# Mutating a nanobody against a Hibiscus trionum protein

Our target is an endonuclease/exonuclease/phosphatase domain-containing protein from Hibiscus trionum.

Target sequence: MRLLSWNVWGLGKPRTVGRLRDFLRDVNPSVVFLIETKLHTDEMMKVRKRCGFPNGVEVGSRGRSGGLCLGWRDGCQISLRSFSVRHIDFMVFDDGSGRGGVALVFIELRRNKIGGHRGTCYDS

Starting nanobody, numbered sequentially along the chain: DVQLQESGGGLVQAGGSLRLSCAASGSTSSIFLMGWWRQAPGKEREFVARIIKNGSTELADSVKGRFTISIDSAENTLALQMNRLKPEDTAVYYCFAQTSREYWGQGTQVTVSS

The predicted pose of the binder on its target:
Amino acid sequence: MRLLSWNVWGLGKPRTVGRLRDFLRDVNPSVVFLIETKLHTDEMMKVRKRCGFPNGVEVGSRGRSGGLCLGWRDGCQISLRSFSVRHIDFMVFDDGSGRGGVALVFIELRRNKIGGHRGTCYDS
Amino acid sequence: DVQLQESGGGLVQAGGSLRLSCAASGSTSSIFLMGWWRQAPGKEREFVARIIKNGSTELADSVKGRFTISIDSAENTLALQMNRLKPEDTAVYYCFAQTSREYWGQGTQVTVSS
Repeated sequence: MRLLSWNVWGLGKPRTVGRLRDFLRDVNPSVVFLIETKLHTDEMMKVRKRCGFPNGVEVGSRGRSGGLCLGWRDGCQISLRSFSVRHIDFMVFDDGSGRGGVALVFIELRRNKIGGHRGTCYDS
Repeated sequence: DVQLQESGGGLVQAGGSLRLSCAASGSTSSIFLMGWWRQAPGKEREFVARIIKNGSTELADSVKGRFTISIDSAENTLALQMNRLKPEDTAVYYCFAQTSREYWGQGTQVTVSS
């Protein structure tokens, strides 16, 4: 199972969404966590599905910043425990067999610095 | 699998109230989030409200202060209390449940006349 965390720096333009789709196709993660979407819940749900993630949870942006999206492919076993404007806390189960899950808390850190790095990929 | 059955829709005058209910059956222990989405004629489906089983809620800005979402855990029944209804609230309202997959009800019509 592959998990990707990625800062998208806003998804308001169709070209940005197209670039995200291409990137996600190349990485091919089973679970994706996007931050700084800058979209409302309705808009982000549509973008997530267009990017090939039929399942997910969105937290709409507040004001000019923020926005979270957790998305996953069919067959992934996900259980959401909590979320807020800056975090999503969830369990991932490896094969759906009822084995113990791995708890993951993705937290958007303070946005006070822009670097060249936009995300992290986790392989399990 | 999860099955969802909405009820409580109807015709109401502007300023009035309605209460929608959604009964969940099947593999309901796997549900971690329930909510309501709506679709007006000629428009795309839009988010209205959702609740996590731990009680956390979110409402769309257009309904904050007018709608309340709740869940009766004893009966696995989701409710949407809609007060001070406006003609703009006219839509088919769909119950939504999230497990590892999403599940949708068949929808219930709400019509608000002026």

Every structure here is a model, and every effect on binding is computed rather than measured.

## N54Q/T99G

We begin with N54Q/T99G, whose predicted affinity rises above that of the starting design. In the binder's CDR2, N54 hydrogen-bonds to the backbone of target R81, whereas Q54 only brushes target L80 and R81. Position 99, in CDR3, hardly reaches target W72 and I78 before or after.

Those contacts don't explain the gain. Elsewhere, though, binder L33 settles against target V57 and binder F96 against target M45, so a better overall fit may outweigh a new approach of like charges, binder K64 and target R62. This mutant becomes the incumbent, the design we build on.

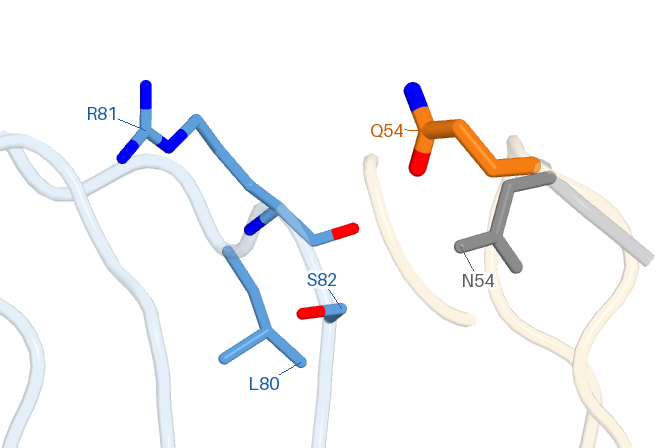
N54Q beside target L80, R81 and S82, with the old side chain gray, the new one orange and the target's residues blue. Only one of the repeated predictions is pictured each time, with dashes for its possible hydrogen bonds; the text follows the consensus of the predictions, so the two can differ.

## R50N/Q98I

Once R50N/Q98I is made, the predicted interaction is severely undermined. In the incumbent, CDR2's R50 hydrogen-bonds to the backbone of target E58 and leans on target F83, while CDR3's Q98 rests against target W72. The mutant cannot be placed reliably on the target. Asparagine may be too short to stand in for R50, but we can't separate the mutations, and we keep neither.

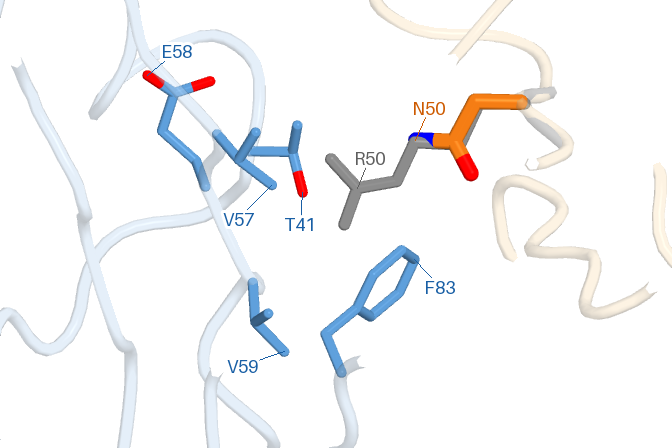
R50N, laid onto the earlier design's pose, near target T41, V57, E58, V59 and F83.

## I52R/F96S

The I52R/F96S mutant's computed affinity decreases. In CDR2, I52 lies against target S82 and F83. Arginine keeps F83 and hydrogen-bonds to its backbone, but gives up the packing on S82. In CDR3, serine loses the contact that F96 makes with target M45. Methionine pairs well with aromatic rings, so removing the ring is a plausible cost. The incumbent stays.

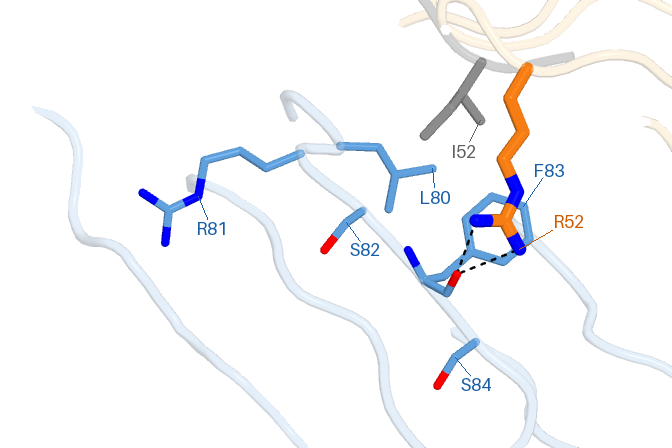
I52R alongside target residues L80 through S84.

## R50H

R50H is predicted to render the binder more potent at binding the target. Histidine does the same jobs as arginine, bonding to the backbone of target E58 and touching target F83, with a compact, mostly neutral ring.

Around it, binder F47 gains packing against target D42, binder I52 reaches target L80 and R81, and binder E46 no longer sits near the like charge of target D42. Binder S100 gives up hydrogen bonds to target W72 and I78. Perhaps the ring lets the surfaces settle more comfortably. We carry R50H forward.

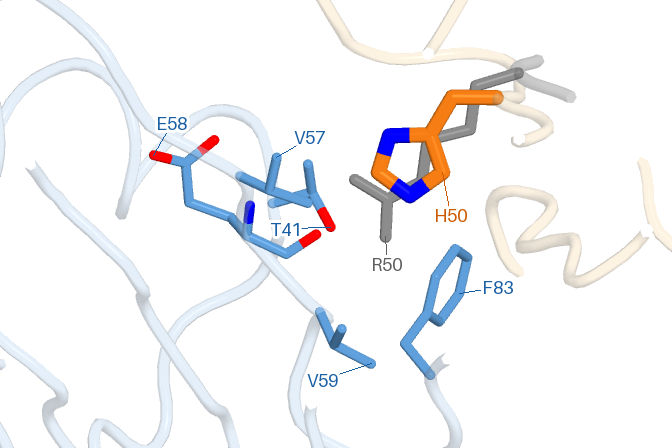
R50H among target T41, V57, E58, V59 and F83.

## E102D

The E102D mutant's predicted affinity stays about level with the incumbent's. This CDR3 residue forms a salt bridge with K49 on a target helix, and the shorter acid still makes it. Binder Q98 gains a hydrogen bond to the backbone of target G56, while binder F32 slips off target I78 and S79, and binder W37 off target T41. Length seems negotiable here when the charge is kept. We stay with E102.

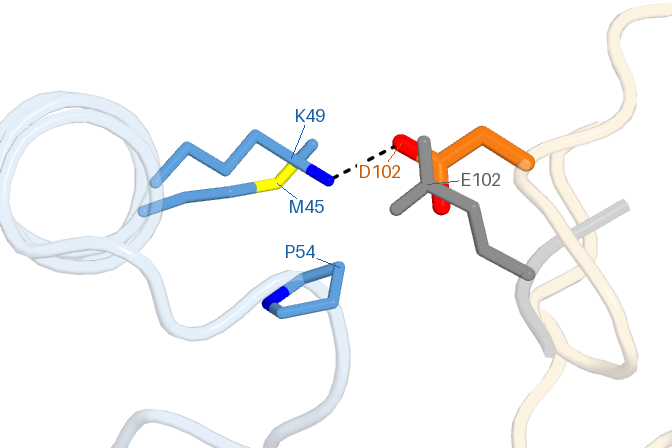
E102D near target M45, K49 and P54.

## I52L/F96S

With I52L/F96S in place, the modelled interaction is weakened. Leucine keeps isoleucine's contacts with target L80, S82 and F83, but not R81, and serine again lets go of target M45. Binder H50 loses its backbone hydrogen bond and binder S56 its packing on target S82, although binder S100 recovers its hydrogen bonds. F96S recurs in these setbacks, which makes it a suspect, but we never see it alone. Neither mutation is kept.

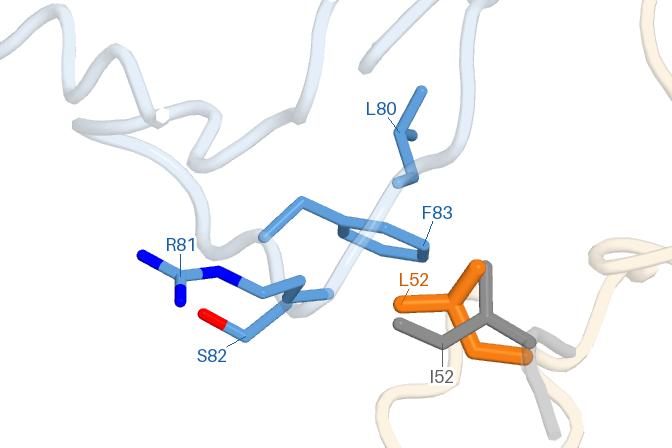
I52L beside target L80, R81, S82 and F83.

## E102Y

The E102Y mutant's predicted affinity drops sharply. Tyrosine cannot form glutamate's salt bridge with target K49, and no trustworthy bound arrangement emerges. Compare that with aspartate, which is tolerated: the likely problem is the lost negative charge, possibly compounded by the bulky ring. The incumbent stands.

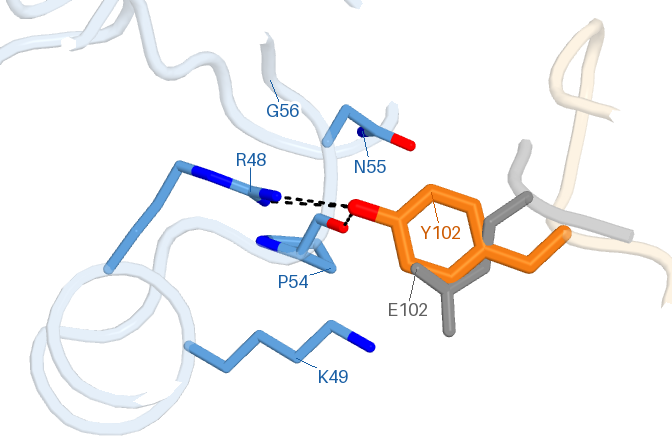
E102Y with target R48, K49, P54, N55 and G56.

## F32Y/S56R

F32Y/S56R is expected to leave the binder far less potent at binding. In the incumbent, CDR1's F32 covers a largely hydrophobic target patch of V57, W72, I78, S79 and L80. CDR2's S56 tucks against target S82 and F83, hydrogen-bonding to the latter's backbone.

The mutant's placement is too uncertain for us to read contacts. A hydroxyl may be unwelcome on that patch, or arginine may not fit where serine does. We set both aside.

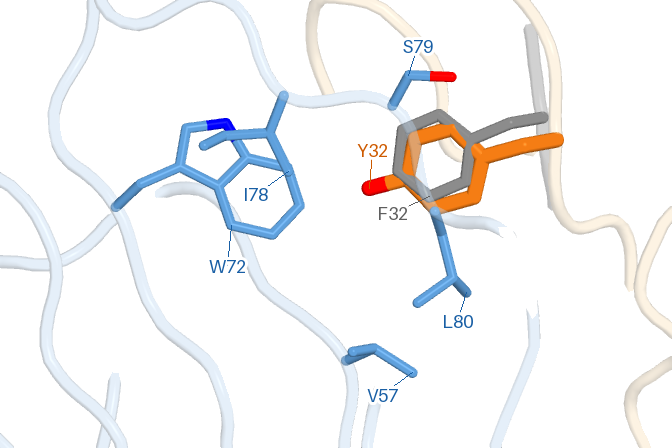
F32Y at target V57, W72, I78, S79 and L80.

## L33N/H50Y

The L33N/H50Y mutant's computed affinity sinks far below the incumbent's. Tyrosine preserves histidine's contacts with the backbone of target E58 and with target F83. In CDR1, however, L33 presses on target V57, while asparagine merely grazes target G56 and V57. Losing that hydrophobic contact is a reasonable explanation, though the larger ring at 50 could also disturb the fit. The incumbent is unchanged.

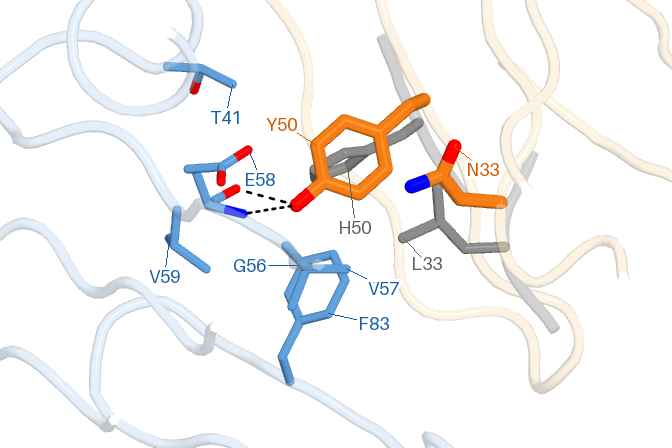
H50Y and L33N near target T41, G56, V57, E58, V59 and F83.

## E58L

Once E58L is made in the binder's CDR2, the predicted interaction is badly undermined. The binder's glutamate hydrogen-bonds to target T41 and the backbone of target G60, and lies against target V59 and F83. Leucine retains that packing but can make no side-chain hydrogen bonds. Some packing by binder F32 and F47 also goes, but the simplest inference is that position 58 needs its polar tip. We keep glutamate.

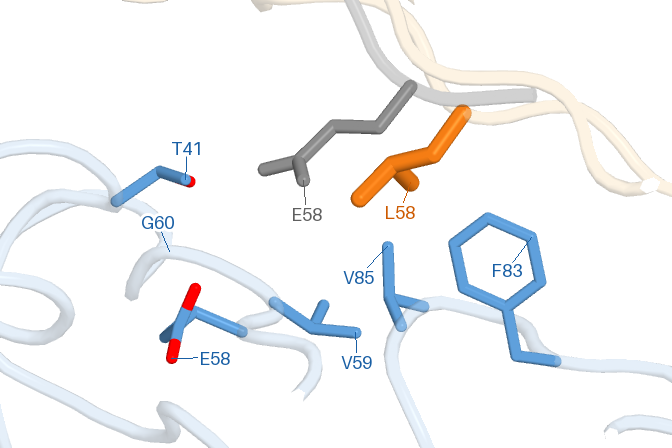
Binder E58L among target T41, V59, G60, F83 and V85.

## H50M/I52Y

For H50M/I52Y, modelled affinity falls steeply. Methionine touches target T41, abandoning histidine's contacts with target E58 and F83. Tyrosine at 52 takes those over, including the backbone hydrogen bond, but forfeits isoleucine's packing along target L80 to S82. Binder L33 also leaves target V57. New contacts appear elsewhere, yet moving the hydrogen bond to another residue apparently doesn't preserve the fit. Neither mutation goes forward.

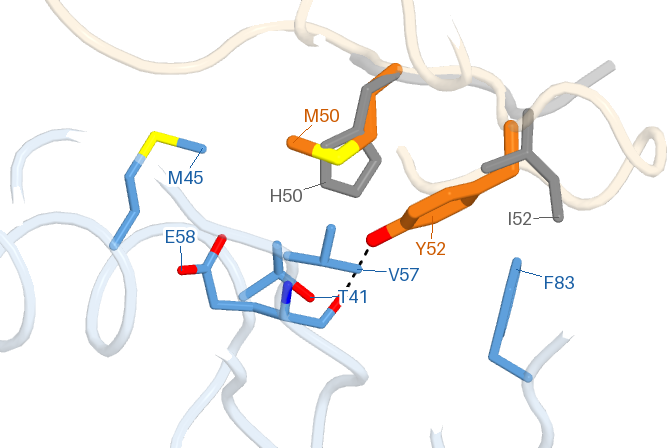
I52Y and H50M near target T41, M45, V57, E58 and F83, with the old binder laid onto the new pose.

## L33Y

L33Y renders the binder less potent at binding, by prediction. Tyrosine keeps leucine's contact with target V57 and even adds a hydrogen bond to the backbone of target G56. Binder W37 loses target T41, but that also happens in the tolerated E102D, so the contacts don't readily explain this result. Leucine stays.

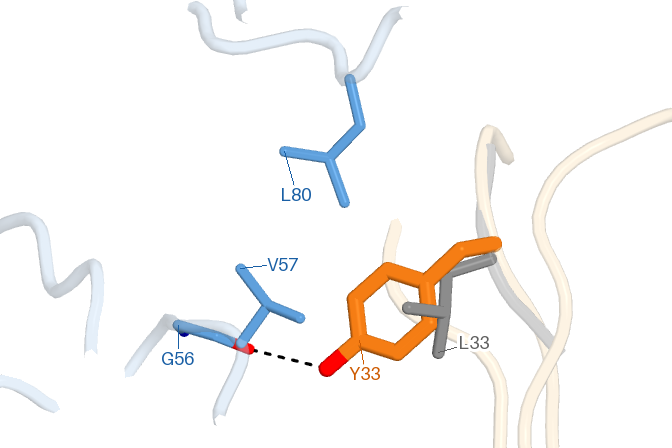
L33Y beside target G56, V57 and L80.

## F32M/F96Y

The F32M/F96Y mutant's predicted affinity climbs above the incumbent's. Methionine at 32 holds target W72, I78 and L80 while releasing V57 and S79, and tyrosine at 96 keeps a ring against target M45. Binder L33 now reaches target L80, binder Q54 bonds to that residue's backbone, and binder Q98 meets target N55, although binder E58 leaves target F83.

Flexible methionine may help its neighbours settle, but we can't credit either mutation alone. Together they give us a new incumbent.

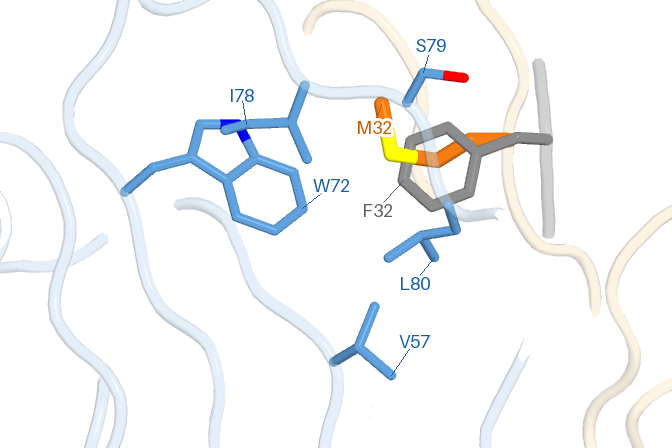
F32M at target V57, W72, I78, S79 and L80.

## S56W/E102L

After S56W/E102L, the computed interaction is greatly weakened, and the mutant has no dependable position on the target. Tryptophan puts great bulk where serine bonds to the backbone of target F83, and leucine removes the charge that pairs with target K49. Given E102Y, the latter might suffice, so we learn little about position 56 itself. We keep the incumbent.

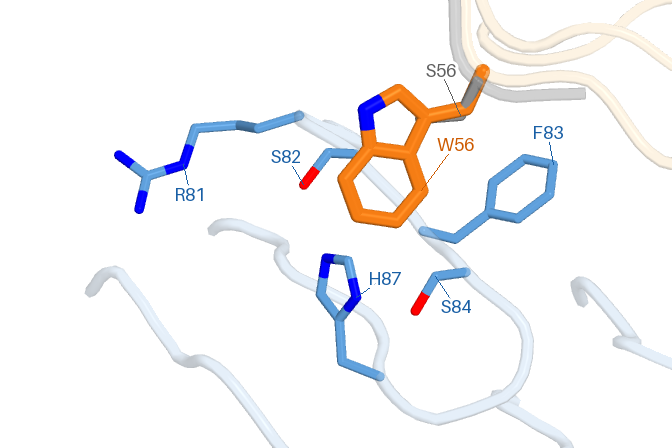
S56W, laid onto the earlier design's pose, near target R81, S82, F83, S84 and H87.

## E58L/E102Q

The E58L/E102Q mutant's expected affinity decreases greatly. Leucine at 58 touches target F83 but loses target V59 and the hydrogen bonds to target T41 and G60. Glutamine at 102 reduces the salt bridge with target K49 to a hydrogen bond, and binder H50 loses its backbone bond too. Since E58L is already damaging alone, we can't tell what E102Q costs. Both are dropped.

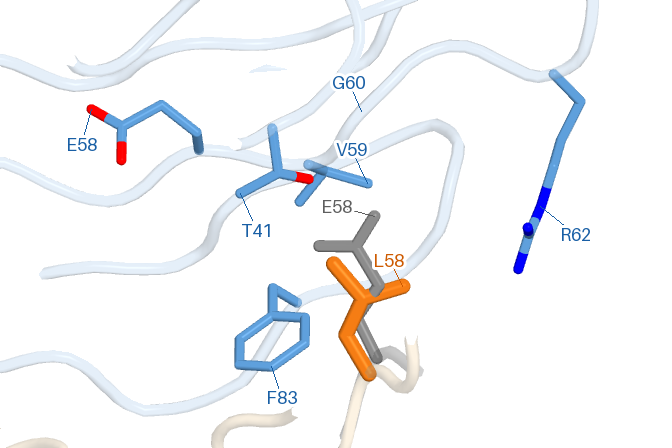
Binder E58L with target T41, V59, G60, R62 and F83.

## E58Q/S100H

E58Q/S100H is predicted to make the binder neither appreciably more nor less potent at binding. Glutamine reproduces glutamate's hydrogen bonds to target T41 and the G60 backbone, along with its packing on target V59. In CDR3, position 100 only skims target N55 and D74, as serine or histidine. Set beside E58L, this suggests that hydrogen bonding matters more than charge at 58. The incumbent remains.

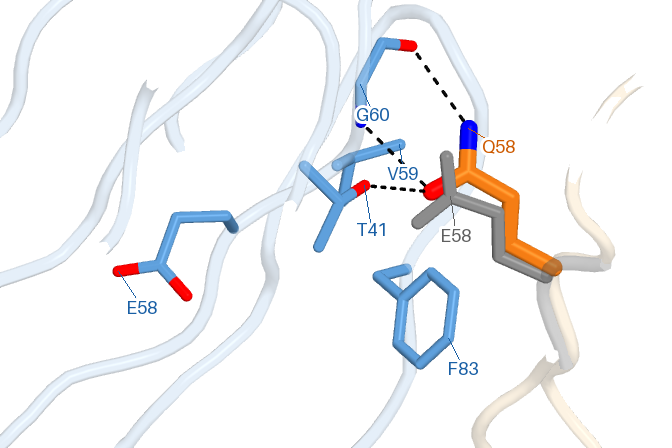
Binder E58Q among target T41, V59, G60 and F83.

## F32M/R50H/N54Q/F96Y/T99G

Our best design overall combines N54Q/T99G, R50H and F32M/F96Y. It is predicted to bind far better than the start, through a confidently modelled interface.

Final sequence: DVQLQESGGGLVQAGGSLRLSCAASGSTSSIMLMGWWRQAPGKEREFVAHIIKQGSTELADSVKGRFTISIDSAENTLALQMNRLKPEDTAVYYCYAQGSREYWGQGTQVTVSS

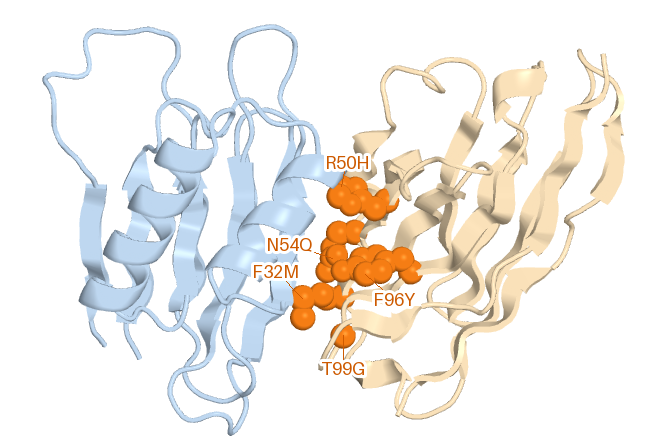
The whole final complex, with the target pale blue, the binder pale orange and the side chains that differ from the start as orange spheres.

So what does this target want? The clearest evidence, from single mutations, concerns polar contacts. The predictions favor an acid at binder position 102, glutamate or aspartate, facing target K49. They favor glutamate, or apparently glutamine, at 58 to hydrogen-bond with target T41 and G60. At 50 they prefer histidine to arginine, against target F83 and the backbone of target E58.

Around these, the predictions favor hydrophobic packing, though much of the evidence comes from paired mutations. Binder M32 and L33 cover target V57, W72, I78 and L80, binder I52 lies along target L80, S82 and F83, and an aromatic ring at 96 meets target M45. A small serine at 56 bonds to the backbone of target F83. On the binder's framework, W37 and F47 rest on target T41 and D42, and E44 pairs with target K46, though no mutant tests them.

What should we avoid? The predictions argue against leucine at 58, an aromatic or hydrophobic replacement for the acid at 102, and tyrosine at 33. More tentatively, they disfavor bulky residues at 56 and losing the ring at 96.